# A minibinder against a DUF3047 domain-containing protein

The surface covered by this 69-residue minibinder, on a bacterial DUF3047 domain-containing protein, centred on a helix bearing hydrophobic side chains and lysines, with adjoining loops at its rim. All structures and effects described here came from computation, not from experiment.

Target sequence: MRPNMLARMLVILCALLPVTSARAEGGAVLEVGKFSASEPGTSLPDGWMPLTFKKIPRLTTYELVKDEAQVVVKAMSDASASGLTKEIRIDPKEFPIVRWRWKVQNLLQKSDATRKDGDDYPARLYITFEYDPDKVSFGKKLKYKAGQALFGDIPIGAINYVWETKTPVGAMIDNAYTDFVKMVVVESGPQKLGAWIEESRNIYEDYKKAFGEEPPMINGIAIMSDTDNTKERATAYYGDIVFMKSR

Starting binder sequence: MKRISKAEFERTRDEFRAQDADPRVIQIEVDGERYLVQALRLNGQTVIAGANVETEDVAFFLATDADEQ

Co-folded model of the target and the binder:
């Protein structure tokens, strides 16, 4: 049974729902994933929805739990692939800093960002960018049209921050399935397992380095823990996710 | 290599998986027109989608191993 990998490579699709904006942008911080304000349980966090793949029937479980007196998302993957996603609209020039925290309990032995059959991670964060024909090169526009025709609705680009098993921190690797996704290794190896780790990235600069262009508007974010290619198990926890001004 | 309709492309594509995709976007020429394309390949069959580099119109193609020799 072959999964529908199109949806996996292009994690975030433009949803039919209205874009929520403006009012969350009043201060220096945009709280796009404020899981700590949720109640424990299996209800999805406000504004978040399932991210599933048509041909992958085994879903990762996502549950709001208390960990060290804060509500966080616990992900348990068992030969499964699915995520949680939220539609957002953020100007990366105004809010270039993304911060989040996560805790990974274990690595995947067969995880490898350079291979299709190693495209599984105990934890990853996706940020997607909308297609804007006024901000992409002519060549990228044609490439997008070809990809859209082949795969359906896709972002113009995505940055995928991953916890990798072997690849060194700081590596930017082309996704094994598509040029539209760049993998960015932010953690690697076992030394920080079991601990809450805070990540801070300049998504504006990461996009420029990854794709060689000014980033368009951010239109989506997702978290995902997946093991369906490797047939392994993973447990990870996701804390609050924010976007910030550079200062 | 044979140009096909969007409907025929979509019907044929459903038999392919994302891992069957060649990640490269390449330029091809068909009947004097140039396209930037990407392909899915499975069991000797190749399904292709792309955009005309001059008109930007989307087009679809089908090929077999015999066509690619």
């Amino acid at each position: 049974m072959r999964p529908n990998m199109l949806a996996r490579m292009l994690v975030i699709l433009c949803a039919l729902l209205p874009v929520t904006s403006a009012r969350a942008e009043g201060g220096a911080v945009l709280e796009v994933g404020k899981f700590s304000a949720s109640e424990p349980g299996t209800s999805l966090p406000d504004g978040w929805m399932p991210l599933t793949f048509k041909k992958i029937p085994r879903l990762t479980t996502y549950e709001l739990v208390k960990d060290e007196a804060q509500v966080v998302v616990k992900a348990m993957s068992d030969a499964s692939a699915s995520g949680l996603t939220k539609e957002i609209r953020i100007d990366p020039k105004e809010f270039p800093i993304v911060r989040w925290r996560w805790k990974v309990q274990n690595l995947l032995q067969k995880s490898d960002a350079t291979r299709k059959d190693g495209d599984d991670y105990p934890a990853r964060l996706y940020i997607t960018f909308e297609y804007d024909p006024d901000k992409v090169s002519f060549g990228k526009k044609l490439k997008y049209k070809a990809g859209q025709a082949l795969f359906g609705d896709i972002p113009i680009g995505a940055i995928n921050y991953v916890w990798e098993t072997k690849t060194p921190v700081g590596a930017m690797i082309d996704n094994a399935y598509t040029d539209f996704v760049k993998m960015v290794v932010v953690e690697s190896g076992p030394q920080k397992l079991g601990a809450w780790i805070e990540e801070s990235r300049n998504i504006y600069e990461d996009y420029k380095k990854a794709f060689g262009e000014e980033p368009p508007m951010i239109n989506g974010i997702a978290i995902m823990s997946d093991t369906d290619n490797t047939k392994e198990r993973a447990t990870a926890y996701y804390g609050d996710i924010v976007f910030m001004k550079s200062r | 290599m044979k140009r096909i309709s969007k409907a025929e492309f979509e019907r044929t594509r459903d038999e392919f998986r994302a891992q069957d995709a060649d990640p490269r976007v390449i330029q091809i020429e068909v009947d004097g027109e140039r396209y930037l394309v990407q392909a899915l390949r499975l069991n000797g069959q190749t399904v292709i989608a792309g955009a005309n580099v001059e008109t930007e119109d989307v087009a679809f193609f089908l090929a077999t191993d015999a066509d690619e020799q």

The binder laid its sheet across target residues Phe138 to Phe151. Each variant was compared with its parent sequence, the best design up to that point.

## 1. Position 23

Binder proline 23, which grazed target Ala176, Tyr177 and Asp179, was mutated to tyrosine. The complex was predicted to be looser than with the parent sequence, which was retained. The tyrosine packed against target Leu150 and Phe151 and hydrogen-bonded to Asp179, but the binder's helix lost hydrogen bonds to target Leu150 and Lys55. In this background, the losses apparently outweighed the gains.

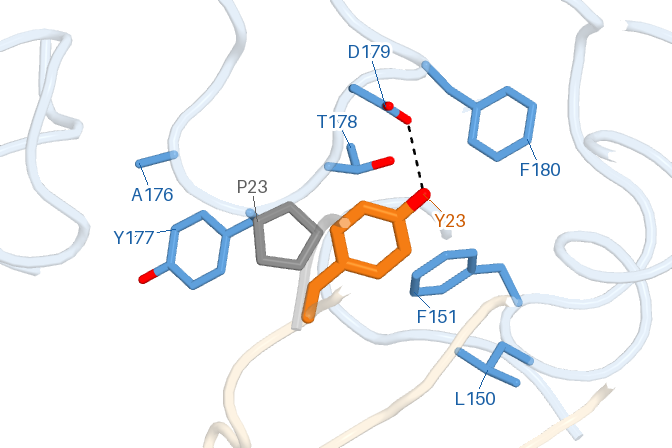
Proline 23 (gray) to tyrosine (orange), with target residues including Leu150, Phe151 and Asp179 in blue. Throughout, dashed lines are the polar contacts of just the one model drawn; some don't hold up in repeat predictions, and the text doesn't count them.

## 2. Position 58

Valine 58 to tryptophan enlarged a binder residue in slight contact with target Ala149. The predicted effect on binding was strongly unfavorable. No reliable pose emerged, suggesting too little room for an indole against the target helix.

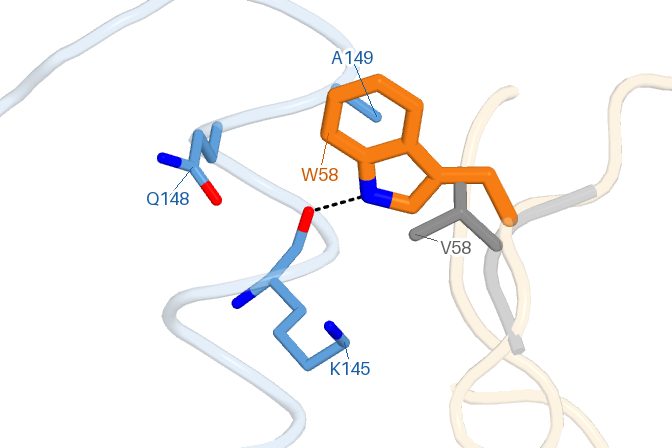
Valine 58 to tryptophan, beside target Lys145, Gln148 and Ala149.

## 3. Positions 21 and 38

Alanine 21 to proline accompanied glutamine 38 to alanine. Both original residues touched target Phe151; the alanine's backbone also hydrogen-bonded to target Lys116, and the glutamine met target Leu150. Predicted affinity decreased sharply. The binder could not be placed confidently, and either mutation might have been responsible.

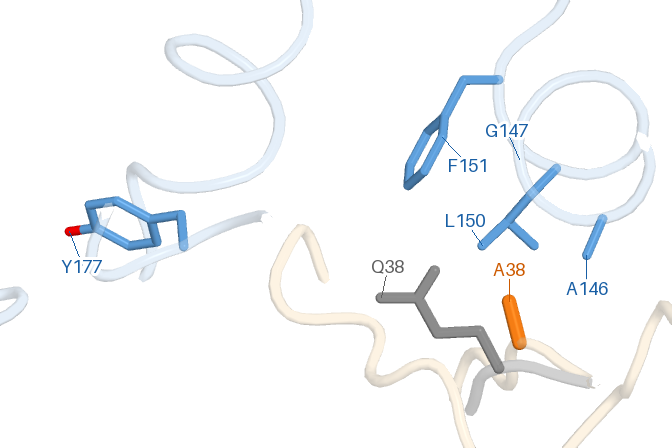
Glutamine 38 to alanine, near target Ala146, Leu150 and Phe151.

## 4. Position 21

Alanine 21 to tryptophan altered the same binder loop, beside target Lys116 and Phe151. Relative to the parent sequence, it made a much poorer predicted binder. No dependable pose resulted, perhaps because the loop could not accommodate the bulk.

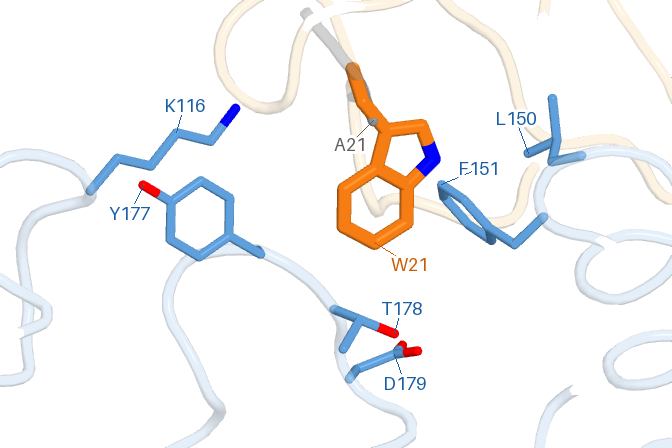
Alanine 21 to tryptophan, near target Lys116, Phe151 and Tyr177.

## 5. Position 25

Binder valine 25, which rested against target Lys143, was mutated to serine. The complex was predicted to be tighter, and this variant became the parent sequence. The serine hydrogen-bonded to target Asp179 through both side chain and backbone, while binder Gln38 settled against target Ala146 and Gly147. A small hydroxyl donor probably suited the nearby carboxylate better than a branched hydrocarbon did.

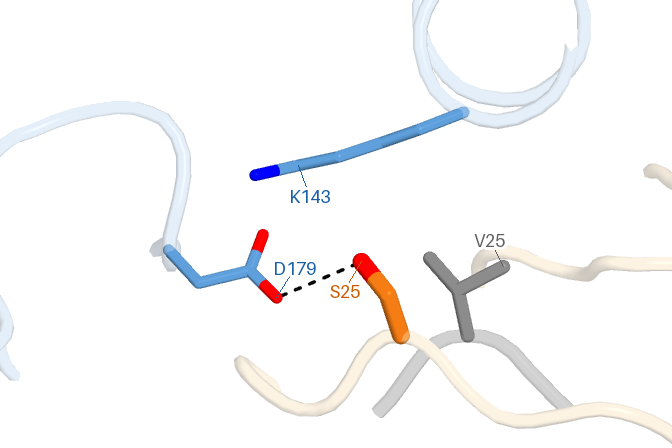
Valine 25 to serine, with target Lys143 and Asp179.

## 6. Position 20

Aspartate 20 to glutamate lengthened a binder side chain that brushed target Lys116. The computed effect was strongly unfavorable. The glutamate kept the same charge and marginal contact, so the contacts did not explain the result.

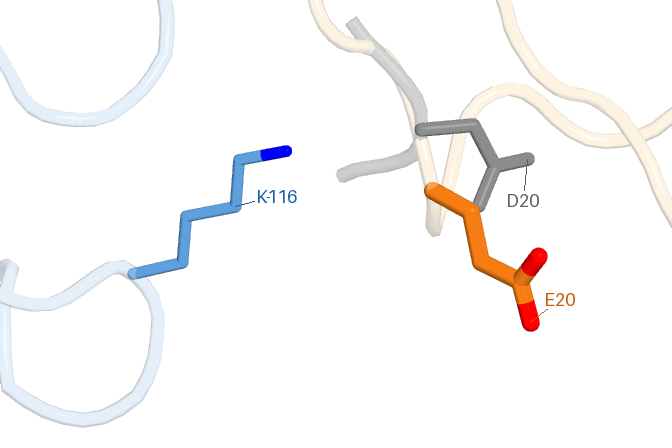
Aspartate 20 to glutamate, beside target Lys116.

## 7. Position 21

Binder alanine 21, whose backbone hydrogen-bonded to target Lys116, was mutated to proline, this time alone. Predicted affinity fell steeply, and no trustworthy pose was obtained. Proline restricts the backbone and may have conflicted with the way this parent's loop met the target.

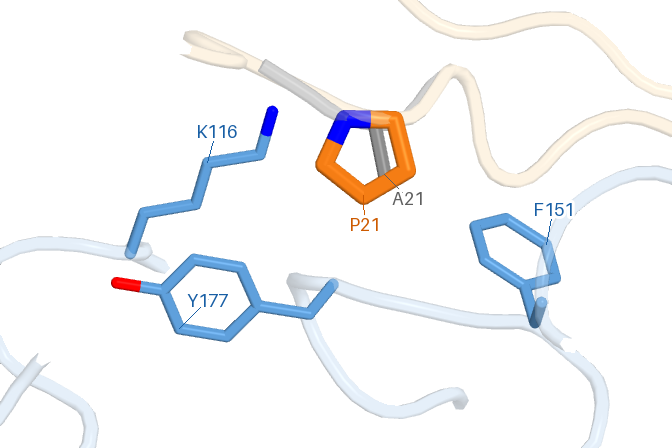
Alanine 21 to proline, with target Lys116, Phe151 and Tyr177.

## 8. Position 49

Alanine 49 to histidine changed a binder residue lightly touching target Ala146, Ala149 and Leu150. The variant was predicted to be a far poorer binder. Its placement was uncertain; the imidazole probably crowded the narrow gap between sheet and target helix.

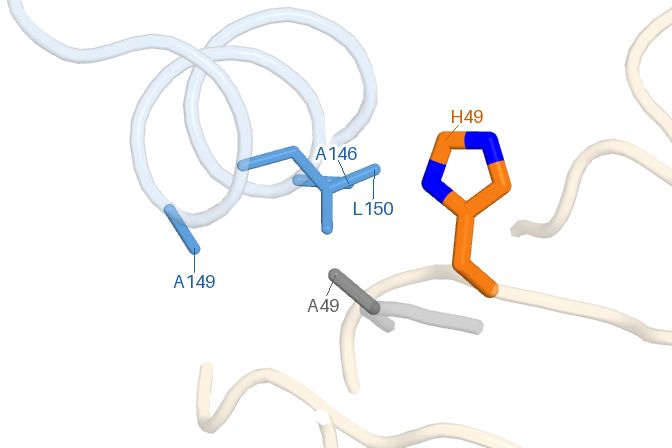
Alanine 49 to histidine, facing target Ala146, Ala149 and Leu150.

## 9. Position 68

Binder glutamate 68, which had no persistent target contact, was mutated to isoleucine. The modelled complex was tighter, and the mutation was carried forward. The isoleucine also lacked a steady partner, although binder Val58 now packed against target Lys145. Any benefit was presumably indirect.

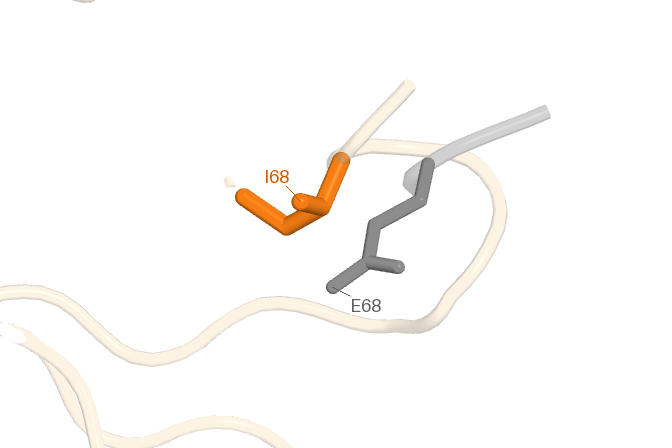
Glutamate 68 to isoleucine, with no target residue close enough to draw.

## 10. Position 17

Arginine 17 to phenylalanine replaced a residue of the binder's helix that skimmed target Met5. The prediction was unfavorable. The new residue reached target Asn4 and Leu6, but binder Pro23 and Ser25 lost their backbone hydrogen bonds to target Asp179, probably a costly exchange.

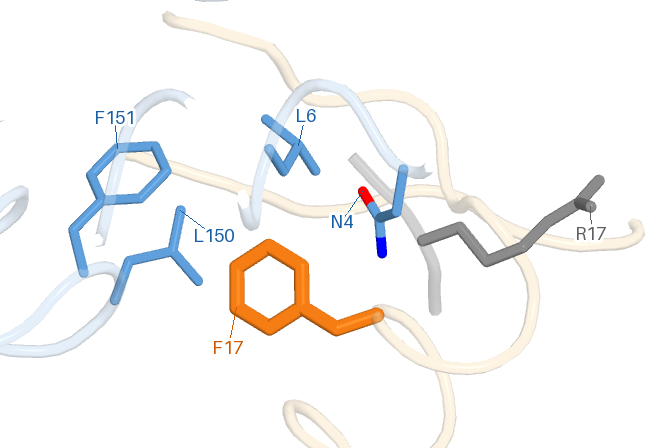
Arginine 17 to phenylalanine, near target Asn4, Leu6 and Leu150.

## 11. Positions 9 and 20

Phenylalanine 9 to isoleucine was paired with aspartate 20 to phenylalanine. Binder Phe9 had covered target Ala149 and Leu150, while the aspartate grazed target Lys116. Computed affinity dropped greatly, leaving no reliable pose. Lost aromatic packing, lost charge or both may have contributed.

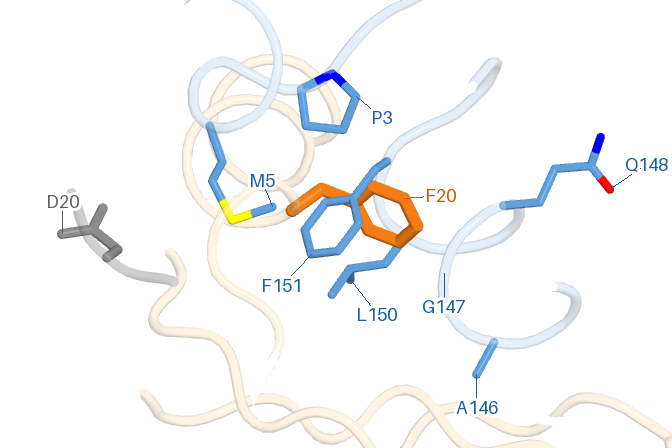
Aspartate 20 to phenylalanine, overlaid on the parent's pose, with target Met5, Leu150 and Phe151.

## 12. Positions 24 and 36

Arginine 24 to glutamine came with leucine 36 to arginine. Binder Arg24 had just reached target Asp179, and the leucine lay against target Leu142 and Lys143. The pair made a much poorer predicted binder. Binder Arg36 kept that packing and hydrogen-bonded to the backbone of target Gly139, but Gln24 had no steady contact. Binder Pro23 and Ser25 lost their hydrogen bonds to target Asp179, a plausible cause that could not be assigned to either mutation.

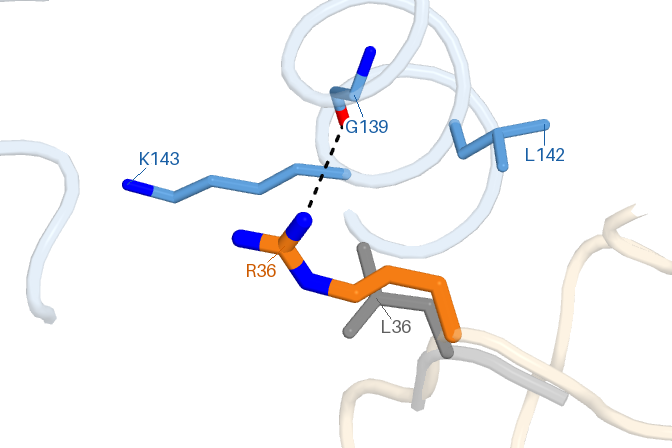
Leucine 36 to arginine, with target Gly139, Leu142 and Lys143.

## 13. Position 22

Binder aspartate 22, in glancing contact with target Lys116 and Tyr177, was mutated to proline. The complex was predicted to be far looser. The proline made no lasting contact, and although binder Gln38 gained a hydrogen bond to target Asp179, packing was lost at target Met5, Lys145 and Leu150. A stiffened backbone may have disturbed the binder's seating.

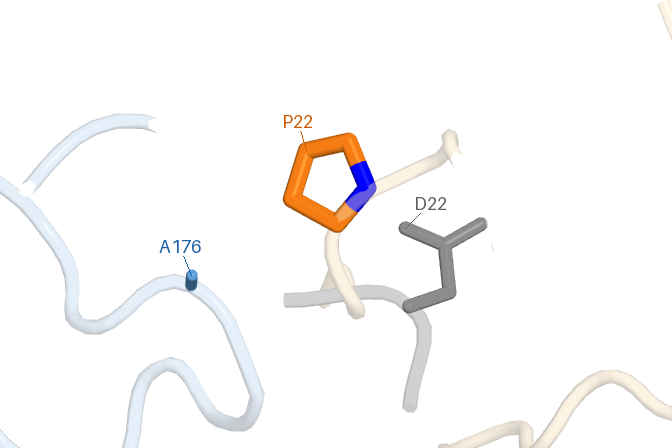
Aspartate 22 to proline, near target Ala176.

## 14. Positions 23 and 36

Proline 23 to tyrosine was combined with leucine 36 to isoleucine. The proline had touched target Ala176 and Thr178 and shared a backbone hydrogen bond with Asp179; the leucine lay on target Leu142 and Lys143. The predicted effect was favorable, and both mutations entered the parent sequence.

The pose shifted. Binder Tyr23 packed between target Leu150 and Phe151 and the Tyr177 to Asp179 loop, hydrogen-bonding to that aspartate, while the isoleucine added contact with target Gly139. Binder Arg17 gained a hydrogen bond to the backbone of target Leu150. Since tyrosine alone had fared worse in the starting design, its fit probably depended on the other mutations, and neither new residue could be credited separately.

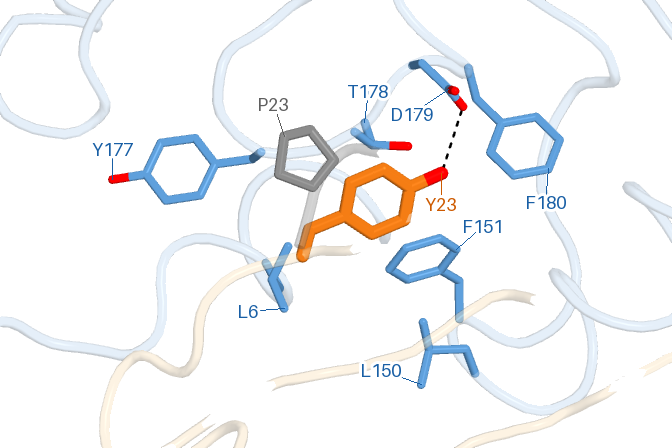
Proline 23 to tyrosine, among target Leu150, Phe151, Tyr177 and Asp179.

## 15. Positions 17 and 22

Arginine 17 to tyrosine accompanied aspartate 22 to tryptophan. The arginine had contacted target Asn4, Leu6 and the Leu150 backbone, and the aspartate formed a salt bridge with target Lys116. Expected affinity decreased sharply. The tyrosine touched only target Leu6, the tryptophan lay against target Lys116 and Tyr177, and binder Asp20 lost its salt bridge too. Aromatic packing apparently could not replace these polar interactions.

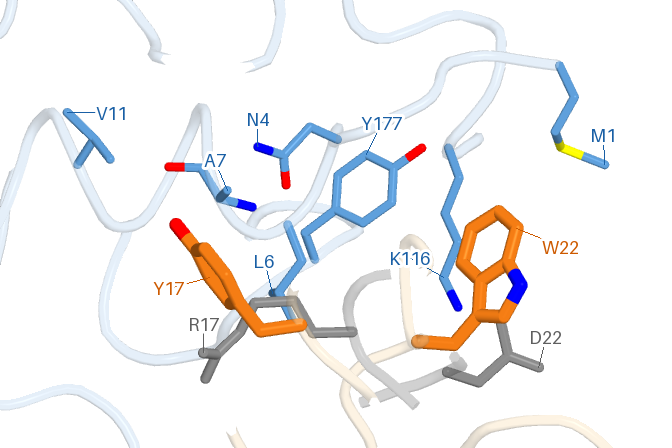
Arginine 17 to tyrosine and aspartate 22 to tryptophan, with target Leu6, Lys116 and Tyr177.

## 16. Position 21

Binder alanine 21, now only brushing target Lys116, was again mutated to proline. The variant was a roughly equivalent predicted binder and was not adopted. The proline's backbone hydrogen-bonded to target Lys116 as that of binder Asp20 let go. The shifted pose seemingly tolerated a restriction that had been costly earlier.

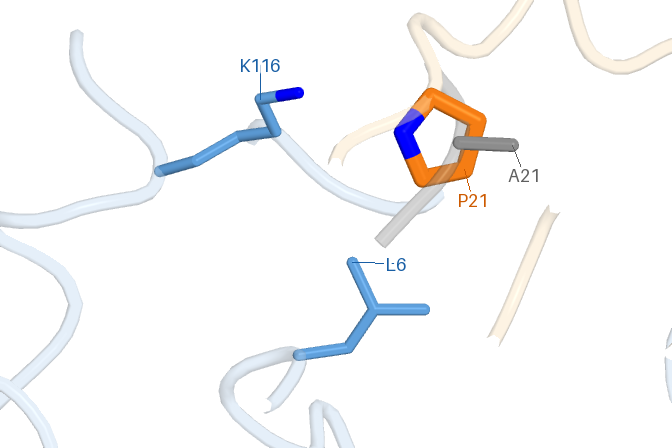
Alanine 21 to proline, with target Leu6 and Lys116.

## 17. Position 54

Glutamate 54 to aspartate shortened a binder loop residue with no steady target contact. The modelled complex was about as tight as before, and the parent sequence stayed. The aspartate likewise found no partner, probably explaining the indifference.

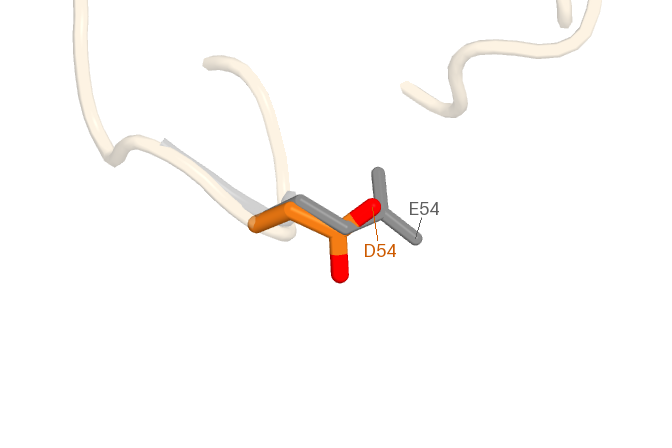
Glutamate 54 to aspartate, with no target residue near enough to show.

## 18. Position 49

Binder alanine 49, resting on target Ala146, was mutated to serine. The predicted effect was neutral, and alanine was retained. The serine added a hydrogen bond to the backbone of target Ala146, while binder Gln38 lost contact with target Leu150. Unlike histidine, serine was apparently small enough to fit.

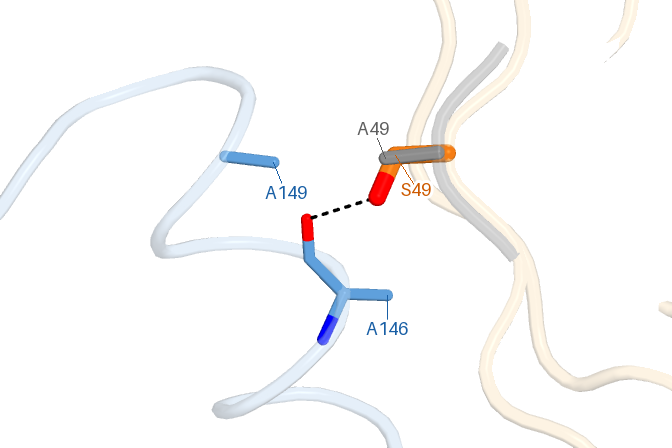
Alanine 49 to serine, facing target Ala146 and Ala149.

## What the predictions favored

The best design was variant 14, predicted to bind far better than the start. It carried proline 23 to tyrosine, valine 25 to serine, leucine 36 to isoleucine and glutamate 68 to isoleucine.

Final binder sequence: MKRISKAEFERTRDEFRAQDADYRSIQIEVDGERYIVQALRLNGQTVIAGANVETEDVAFFLATDADIQ

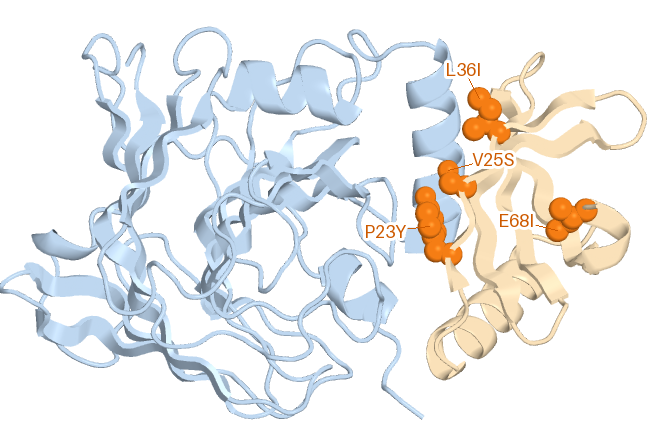
The final complex, with the target pale blue, the binder pale orange and side chains differing from the start as orange spheres.

The predictions favored a close hydrophobic cover over target Leu142, Ala149 and Leu150, supplied by binder Phe9, Ile36, Leu40, Val53 and Phe60, with a small residue at position 49 and a compact one at 58. Target Asp179 was best served by hydroxyl donors: serine at binder position 25 and, in a suitable background, tyrosine at 23. At the rim, the favored design set binder Asp20 and Asp22 against target Lys116, binder Glu56 against target Lys141 and Lys145, and binder Arg17 against the backbone of target Leu150.

The predictions disfavored bulk at binder positions 21, 49 and 58, variants that traded the rim's charged residues for aromatics, and changes that broke the hydrogen bonding to target Asp179. Even glutamate was a poor substitute for binder Asp20. Proline was costly at binder position 22 and was tolerated at 21 only after the pose had shifted.